Shaping a minibinder for a fungal F5/8 type C domain

The target is an F5/8 type C domain-containing protein from Agaricomycetes, possibly just one domain of it. The site consists of several loops and neighbouring strands.

The target sequence is: MVNEGLVSLIDSGTILKVSSTLDKSTGKKHLVDGSQETCWTSQQGLPQFVQINFTEKTVLPKRISLTFQGGFVGTSCKVLAVSSTSNDPKNWQPFTAIYPENVNRQQTFDLSYDAETWEKGITSLKLVFEESSDFFGRITIYDLKLEGTVVQTE

The 92-residue starting minibinder is: NPPPKDAKLPPKRLARSPEDNYRYFFEGMRQMIAEGFTLAEAEELLRRQLARVEALYQAGKLTPEQYEARRAWKLRQFADFEREYRRRHGDQ

Co-folded model of the target and the binder:
């Protein structure tokens, strides 16, 4: 299956929120700054999350790419979303799940979800990491890419 | 000896080998012990983590090879924690 029509869903208007940050040098901005020398690192404990708000658009995510630090990989990740049809911006509903491997290389997951349920698109996505390859529940991510389509308003 | 105040875990650079990954994990483990994380807390974390790996396997989310690899990794981390904990606190 070719990925024709997929575009990056992360842009300058995207707002990120994270559950915790280990220190000032490992902040959330490093998730999307395109540098392999910078990262977001959570504090200890599970769950940890990354929340993505698509502030001026409604989207249908199709593919996520994550580059972790091996040994600090979020190995079980519930993916929650807020439907564009919801009146509550905090109405998180199960969207899908991914199970990253404990490796350093970039990992790409095609997101599998019920197309009819989500056909109107989403306004927010939340990655909830319930497991980590780190015994103490820390997670380090060097890069996050999210691809999909923008839902056109009618 | 007081624990290092400025120990940075995890590392700032992308690790490339299993030995590098494990070295960074081990450094973090030493810091947790120095800051008061106990063997009893580690035992409870192990129990919870093994239960979650089992649940993923039973739900068909892991191959048998992935299941065994994740389980073995958790057991290795605990064994290393216990060894380091005893080294720091004696043979208790």
């Amino acid at each position: 299956m070719v990925n024709e029509g997929l575009v990056s869903l992360i842009d300058s208007g995207t707002i990120l929120k994270v559950s915790s940050t280990l220190d000032k040098s490992t902040g959330k901005k490093h998730l999307v700054d395109g540098s392999q020398e910078t990262c977001w690192t959570s504090q200890q404990g599970l769950p940890q999350f990354v929340q993505i708000n698509f502030t001026e658009k409604t989207v249908l995510p199709k593919r996520i790419s994550l580059t972790f630090q091996g040994g600090f990989v979020g190995t079980s990740c519930k993916v929650l979303a807020v439907s564009s049809t919801s009146n509550d911006p905090k109405n998180w509903q199960p969207f899908t799940a991914i199970y990253p491997e404990n490796v350093n290389r970039q990992q790409t997951f095609d997101l599998s979800y019920d197309a009819e349920t989500w056909e109107k698109g989403i306004t927010s996505l939340k990655l909830v990491f319930e497991e980590s390859s780190d015994f103490f529940g820390r997670i380090t991510i060097y890069d996050l890419k999210l691809e999909g389509t923008v839902v056109q308003t009618e | 000896n007081p624990p290092p105040k400025d120990a940075k875990l995890p590392p700032k650079r992308l690790a490339r080998s299993p030995e590098d990954n494990y070295r960074y994990f081990f450094e973090g483990m030493r810091q947790m012990i120095a800051e008061g994380f106990t063997l009893a807390e580690a035992e409870e974390l192990l129990r919870r983590q093994l239960a979650r790996v089992e649940a993923l396997y039973q739900a068909g989310k892991l191959t048998p090879e992935q299941y065994e690899a994740r389980r073995a990794w958790k057991l290795r981390q605990f064994a290393d924690f216990e060894r380091e904990y005893r080294r720091r606190h004696g043979d208790q």

Structures and binding outcomes here are computed predictions, not laboratory measurements. Initially, the binder's three helices gather around target F135 and F136 and reach target F72, Y99, E101 and E131, while its opening loop runs past target Y142. Each candidate mutates the parent, the best binder so far. Mutations come in groups, so individual explanations are inferences.

Does A42->V/R70->E increase predicted binding, decrease it or leave it unchanged? It decreases it sharply, and no reliable pose emerges. Binder A42 originally touches target F135, and binder R70 hydrogen-bonds to the backbone of target T75 and P100. Glutamate cannot donate those bonds.

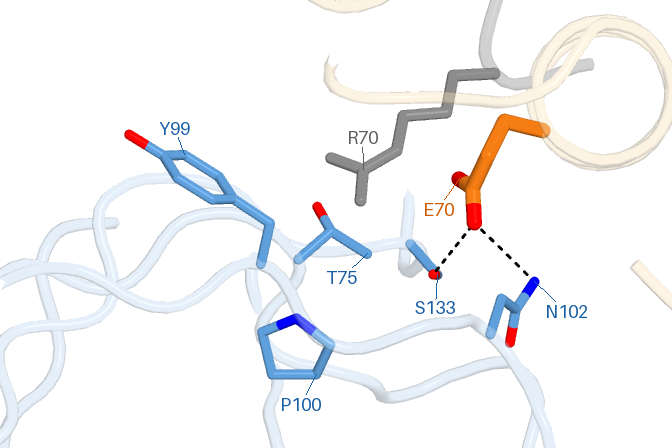
R70->E near target T75 and P100, with the old side chain gray, the new one orange and target residues blue. In every panel, a dashed line is a polar contact in that particular model; the discussion ignores those that don't recur across predictions.

Does K12->P/Y24->F lose affinity? No, it gains predicted affinity and becomes the parent. Proline nestles against target T26, C39 and T41, whereas lysine only skims the surface. Phenylalanine keeps the contact with target F72, suggesting that tyrosine's hydroxyl is dispensable.

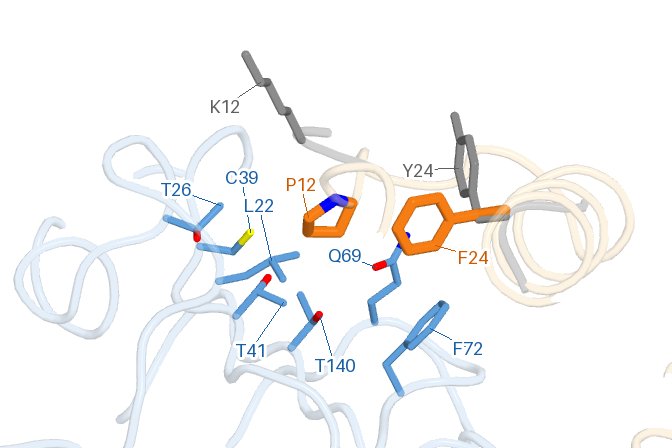
K12->P/Y24->F with target T26, C39, T41 and F72, the old binder overlaid on the new pose.

Is A7->F/P12->A/Q49->T a help or a hindrance? A predicted help, and all three carry forward. Binder F7 lies against target R138, and binder A12 trades proline's packing for a backbone hydrogen bond to target Y142. Threonine gives up glutamine's contacts with target F135 and bonds to target E131.

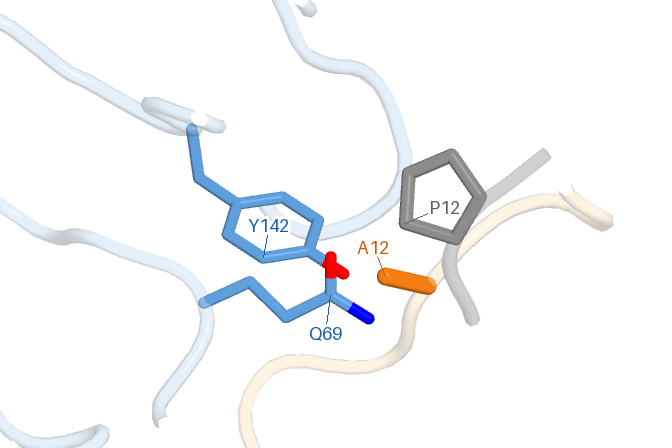
P12->A with target Q69 and Y142, the old binder overlaid on the new pose.

Does L9->D/L14->Y/N21->T/Q66->H raise binding? No, predicted binding falls steeply. Aspartate loses leucine's contact with target L22. Binder N21 reaches target Q69, G70 and N104, but threonine holds only the first. The pose shifts, and tyrosine's added contact with target T67 apparently cannot compensate.

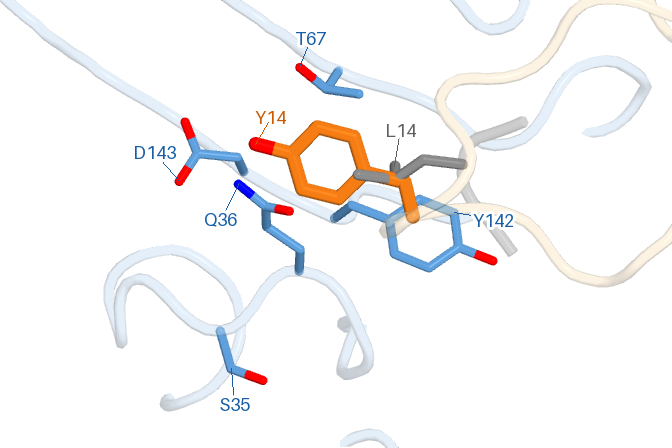
L14->Y beside target Q36, T67 and Y142.

Which way does L9->A/N21->L/F78->V/F81->V move binding? Far down, in the prediction. Binder L21 fits against target Q69 through F72 but cannot make asparagine's side-chain hydrogen bonds. The smaller binder A9 and V81 lose touch with target L22 and F136, respectively.

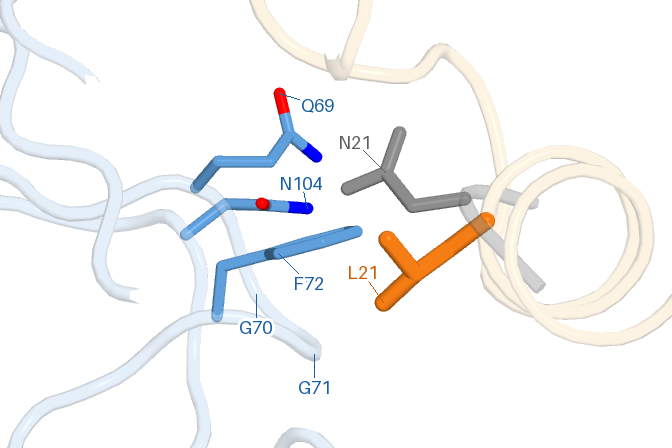
N21->L beside target Q69, G70, G71, F72 and N104.

Does K8->R/R70->K/K74->A cost affinity? Yes, the predicted loss is large, with no dependable pose. Alanine cannot reproduce binder K74's salt bridge to target E131 or its bond to target S132. Lysine keeps binder R70's charge, but may bridge backbone oxygens less well.

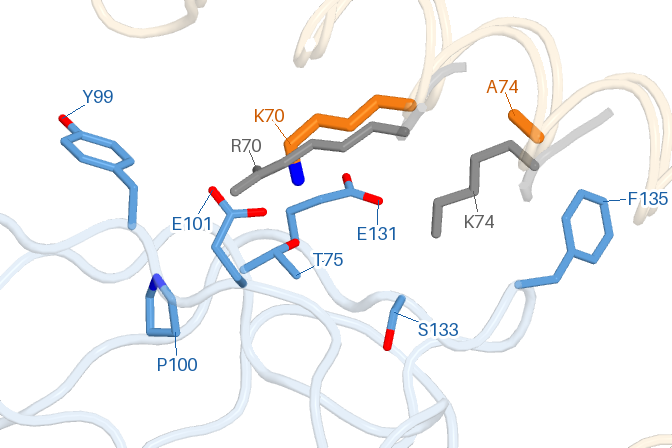
R70->K/K74->A overlaid on the earlier pose, near target T75, P100 and E131.

What is the verdict on F7->I/A12->Y/R16->L? A major hindrance to predicted binding. Tyrosine finds target C39, T41 and T140, but binder F7's packing against target R138 disappears. Binder P18 also leaves target G70 and N102, so the new contacts may come at the expense of helix 1's seating.

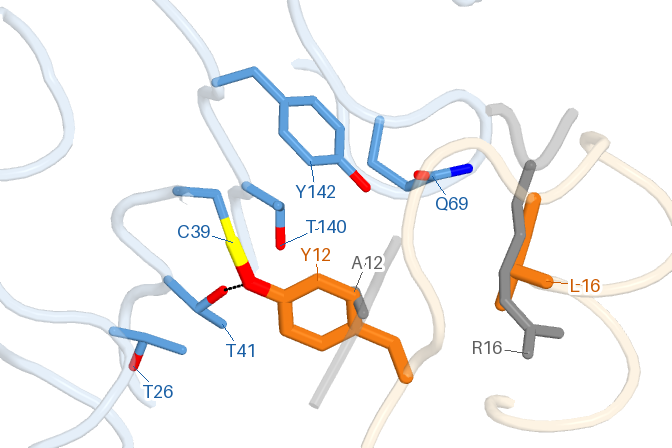
A12->Y/R16->L with target C39, T41, Q69 and T140, the old binder overlaid on the new pose.

Does F7->P/D20->E/T49->Y/Q66->E improve binding? No, it lowers predicted binding. Tyrosine reaches target F135, but proline loses target R138 and the pose moves. Binder E66 replaces a hydrogen bond to target E101 with a nearby like charge, which probably repels.

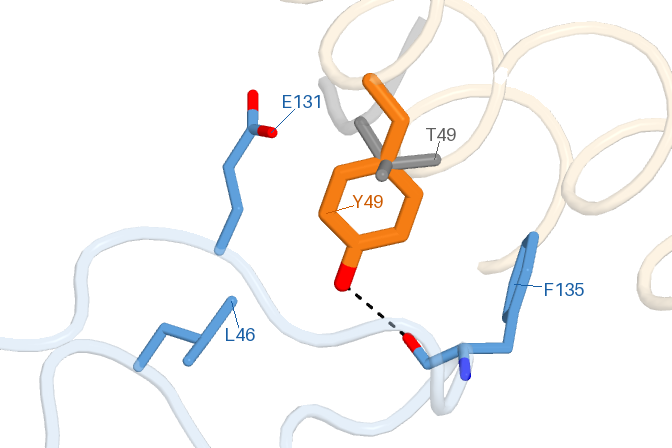
T49->Y beside target E131 and F135.

Does binding rise, fall or hold with A42->L/K61->L/Q66->H? It is predicted to fall heavily. Histidine only grazes target E101, losing glutamine's hydrogen bond. The bulkier binder L42 meets target F136 instead of F135, and binder F25 replaces F24 against target F72, suggesting disturbed packing.

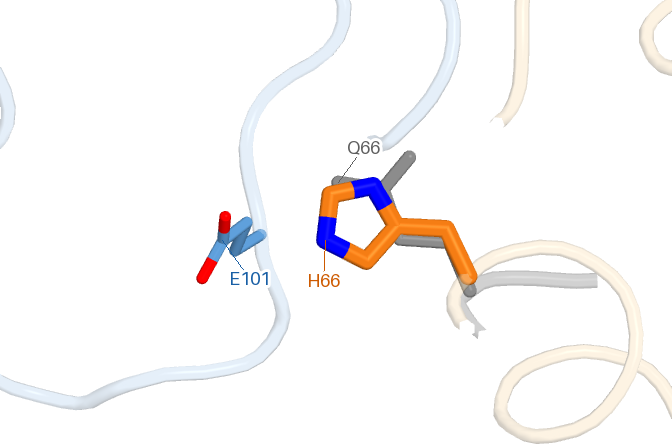
Q66->H beside target E101.

Is affinity lost with N21->T/L46->E/R52->M/K61->G? Yes, a great deal of predicted affinity. Methionine cannot keep arginine's salt bridge to target E131, and glycine scarcely reaches target Y99. Glutamate largely abandons leucine's contact with target F135, an oily ring poorly suited to a negative charge.

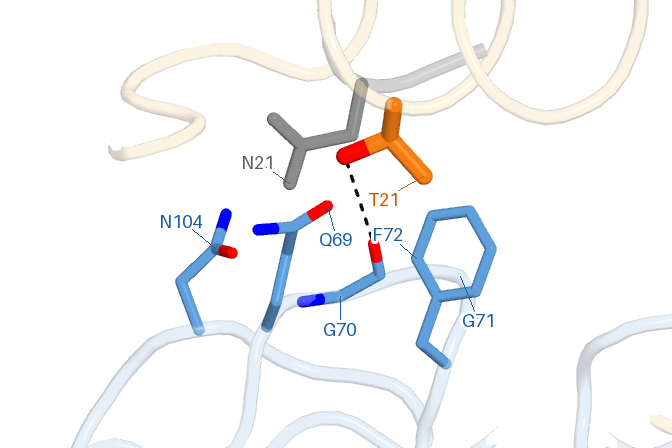
N21->T near target G70, G71 and N104.

Does L14->P/A15->G/M32->L/L56->F help or hurt? It hurts modelled binding badly. Proline loses leucine's packing against target Q36 and Y142, and glycine may loosen the loop. The other two positions retain their partners, but binder F24 separates from target F72.

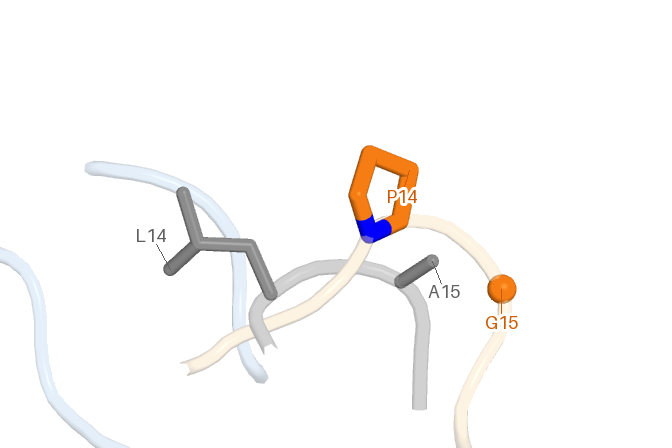
L14->P/A15->G, the old binder overlaid on the new pose, with no target residue near enough to draw.

Does N21->T/A42->I/L45->V/F78->R strengthen binding? No, computed binding is much weaker. Threonine touches target G70 without asparagine's hydrogen bonds, and arginine loses phenylalanine's contact with target F135. Isoleucine gains target F136 while valine loses it.

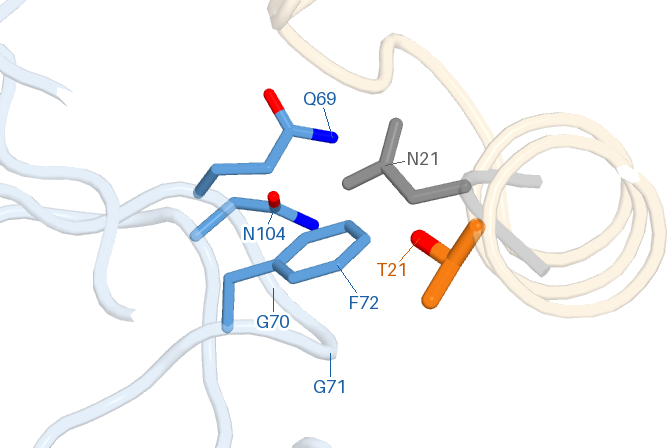
N21->T alongside target Q69, G70 and N104.

How does S17->Q/P18->L/N21->L/T38->S affect binding? The prediction is a large decrease. Binder P18 rests on target G70 and N102, whereas its replacement merely brushes target Q69. Binder N21's hydrogen bonds vanish too and the pose changes, suggesting that this end of helix 1 helps position the binder.

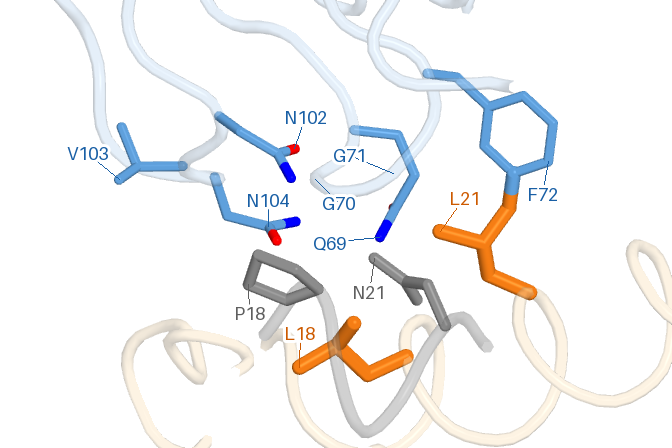
P18->L/N21->L near target Q69, G70, F72 and N102.

Does F7->V/R13->K/L14->F/A42->M give up affinity? Yes, predicted affinity drops greatly. Valine loses phenylalanine's packing against target R138. Methionine spans target F135 and F136, but binder F78 leaves the former, perhaps through crowding. Several contacts are also gained, so the size of the drop is not clearly explained.

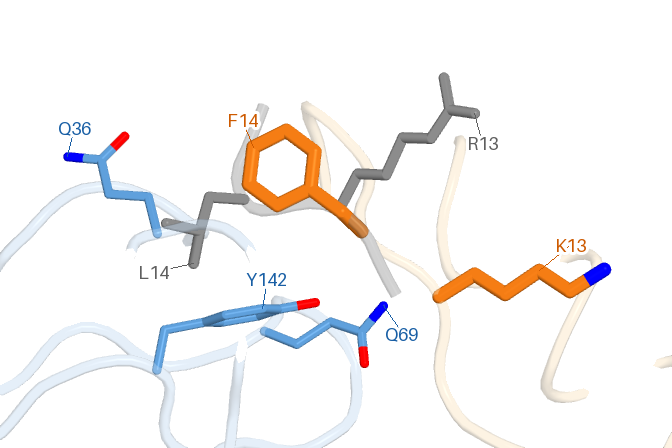
R13->K/L14->F with target Q36, Q69 and Y142, the old binder overlaid on the new pose.

Is N21->L/Q66->E/Q77->R a help, a hindrance or neither? A severe predicted hindrance. Binder Q77 bonds to the backbone of target S133 and F135, while arginine finds no lasting partner. Leucine removes further hydrogen bonds, glutamate faces the like charge of target E101, and the binder shifts.

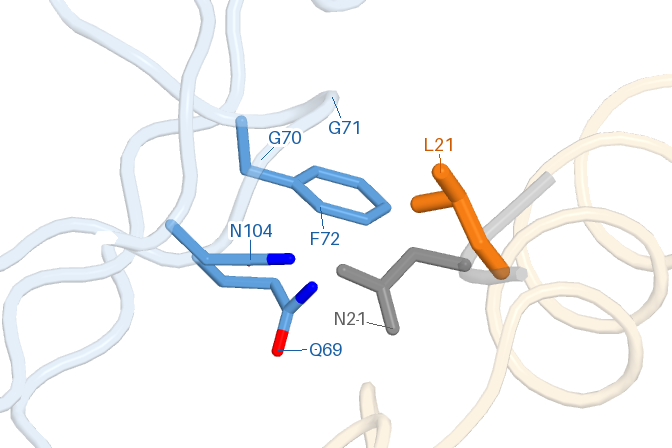
N21->L near target G70, F72 and N104.

Does A12->P/R16->N/K61->V/R83->A raise binding? It does in the prediction, and this candidate becomes the parent. Proline packs against target Y142 in place of alanine's backbone bond. Asparagine keeps the backbone bond to target N104, valine stays on target Y99, and binder position 83 remains outside the interface. These modest changes do not explain the gain.

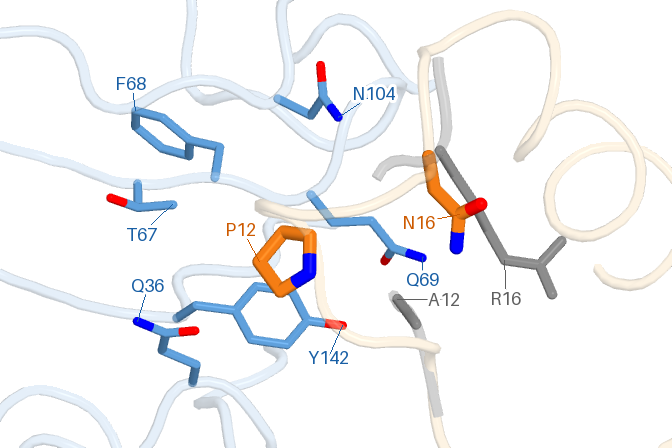
A12->P/R16->N with target N104 and Y142, the old binder overlaid on the new pose.

Does K5->H/F25->R/L56->F increase or decrease binding? Predicted binding decreases sharply. Arginine gives up the aromatic contact with target F136, while binder position 56 moves from target Y99 to S76 and E131. The pose shifts, plausibly because a charge disrupts the hydrophobic cluster.

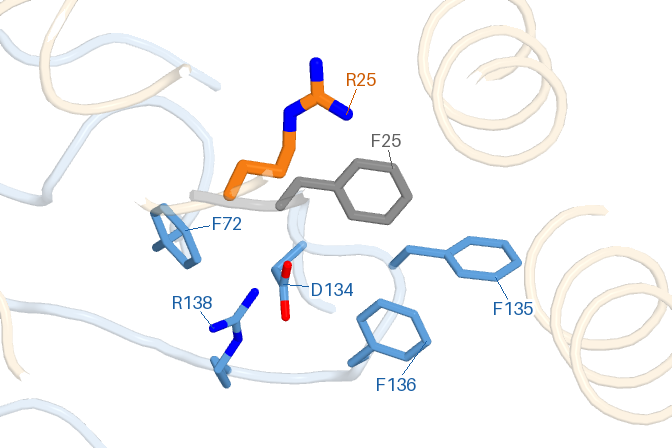
F25->R near target F72, F136 and R138.

Does K8->I/N21->L/F24->Y/L46->W lose affinity? Yes, the expected loss is large. Tyrosine and tryptophan keep their positions' contacts with target F72 and F135, but leucine loses the hydrogen bond to target G70. In the altered pose, binder N16 releases target N104 and binder P18 leaves target G70 and N102.

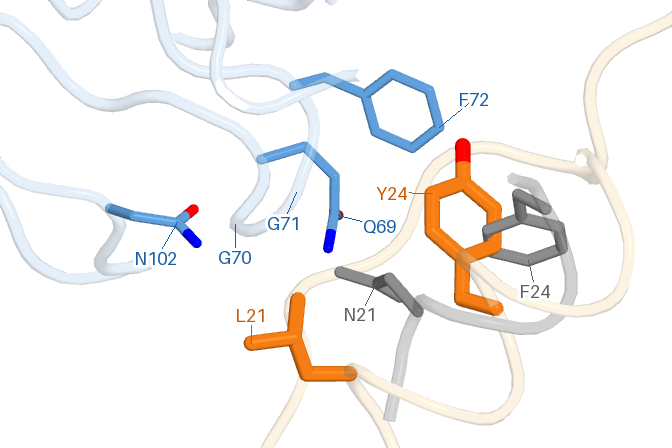
N21->L/F24->Y beside target G70, F72 and N102.

The best design overall is the A12->P/R16->N/K61->V/R83->A candidate. It differs from the start by A7->F/K12->P/R16->N/Y24->F/Q49->T/K61->V/R83->A and is predicted to bind far better, with a confidently modelled interface.

Its sequence is: NPPPKDFKLPPPRLANSPEDNYRFFFEGMRQMIAEGFTLAEAEELLRRTLARVEALYQAGVLTPEQYEARRAWKLRQFADFEAEYRRRHGDQ

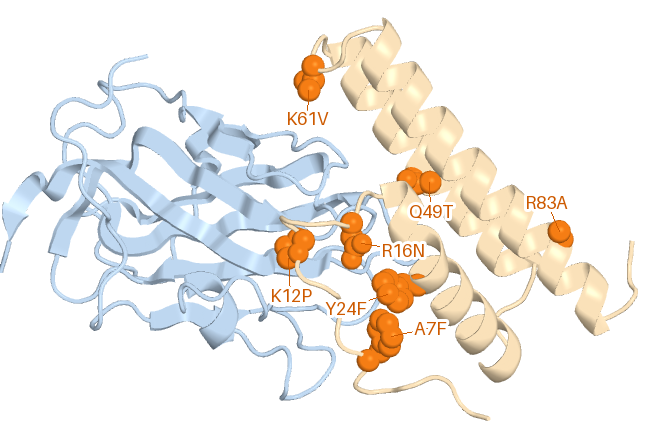
The final complex, with the target pale blue, the binder pale orange and side chains changed from the start as orange spheres.

The predictions favor a hydrophobic cradle for target F135 and F136, built from binder F25, M29, M32, F37, A42, L45, L46, F78 and F81. Nearby, they favor an aromatic ring at binder position 24 against target F72, and aliphatic side chains at binder positions 56 and 61 against target Y99.

Around this packing, they favor polar side chains that grip the target's backbone: binder N21 on target G70, binder R70 on target T75 and P100, and binder W73, K74 and Q77 on target S132, S133 and F135. The acidic target E101 and E131 suit hydrogen-bond donors and positive charges, supplied by binder T49, R52, Q66 and R70. Binder P18 and the backbone of N16 appear to seat helix 1.

The predictions disfavor candidates that put charges in the cradle, enlarge binder A42, place glutamate beside target E101, or replace binder N21 with leucine or threonine, although none of these mutations is tested alone.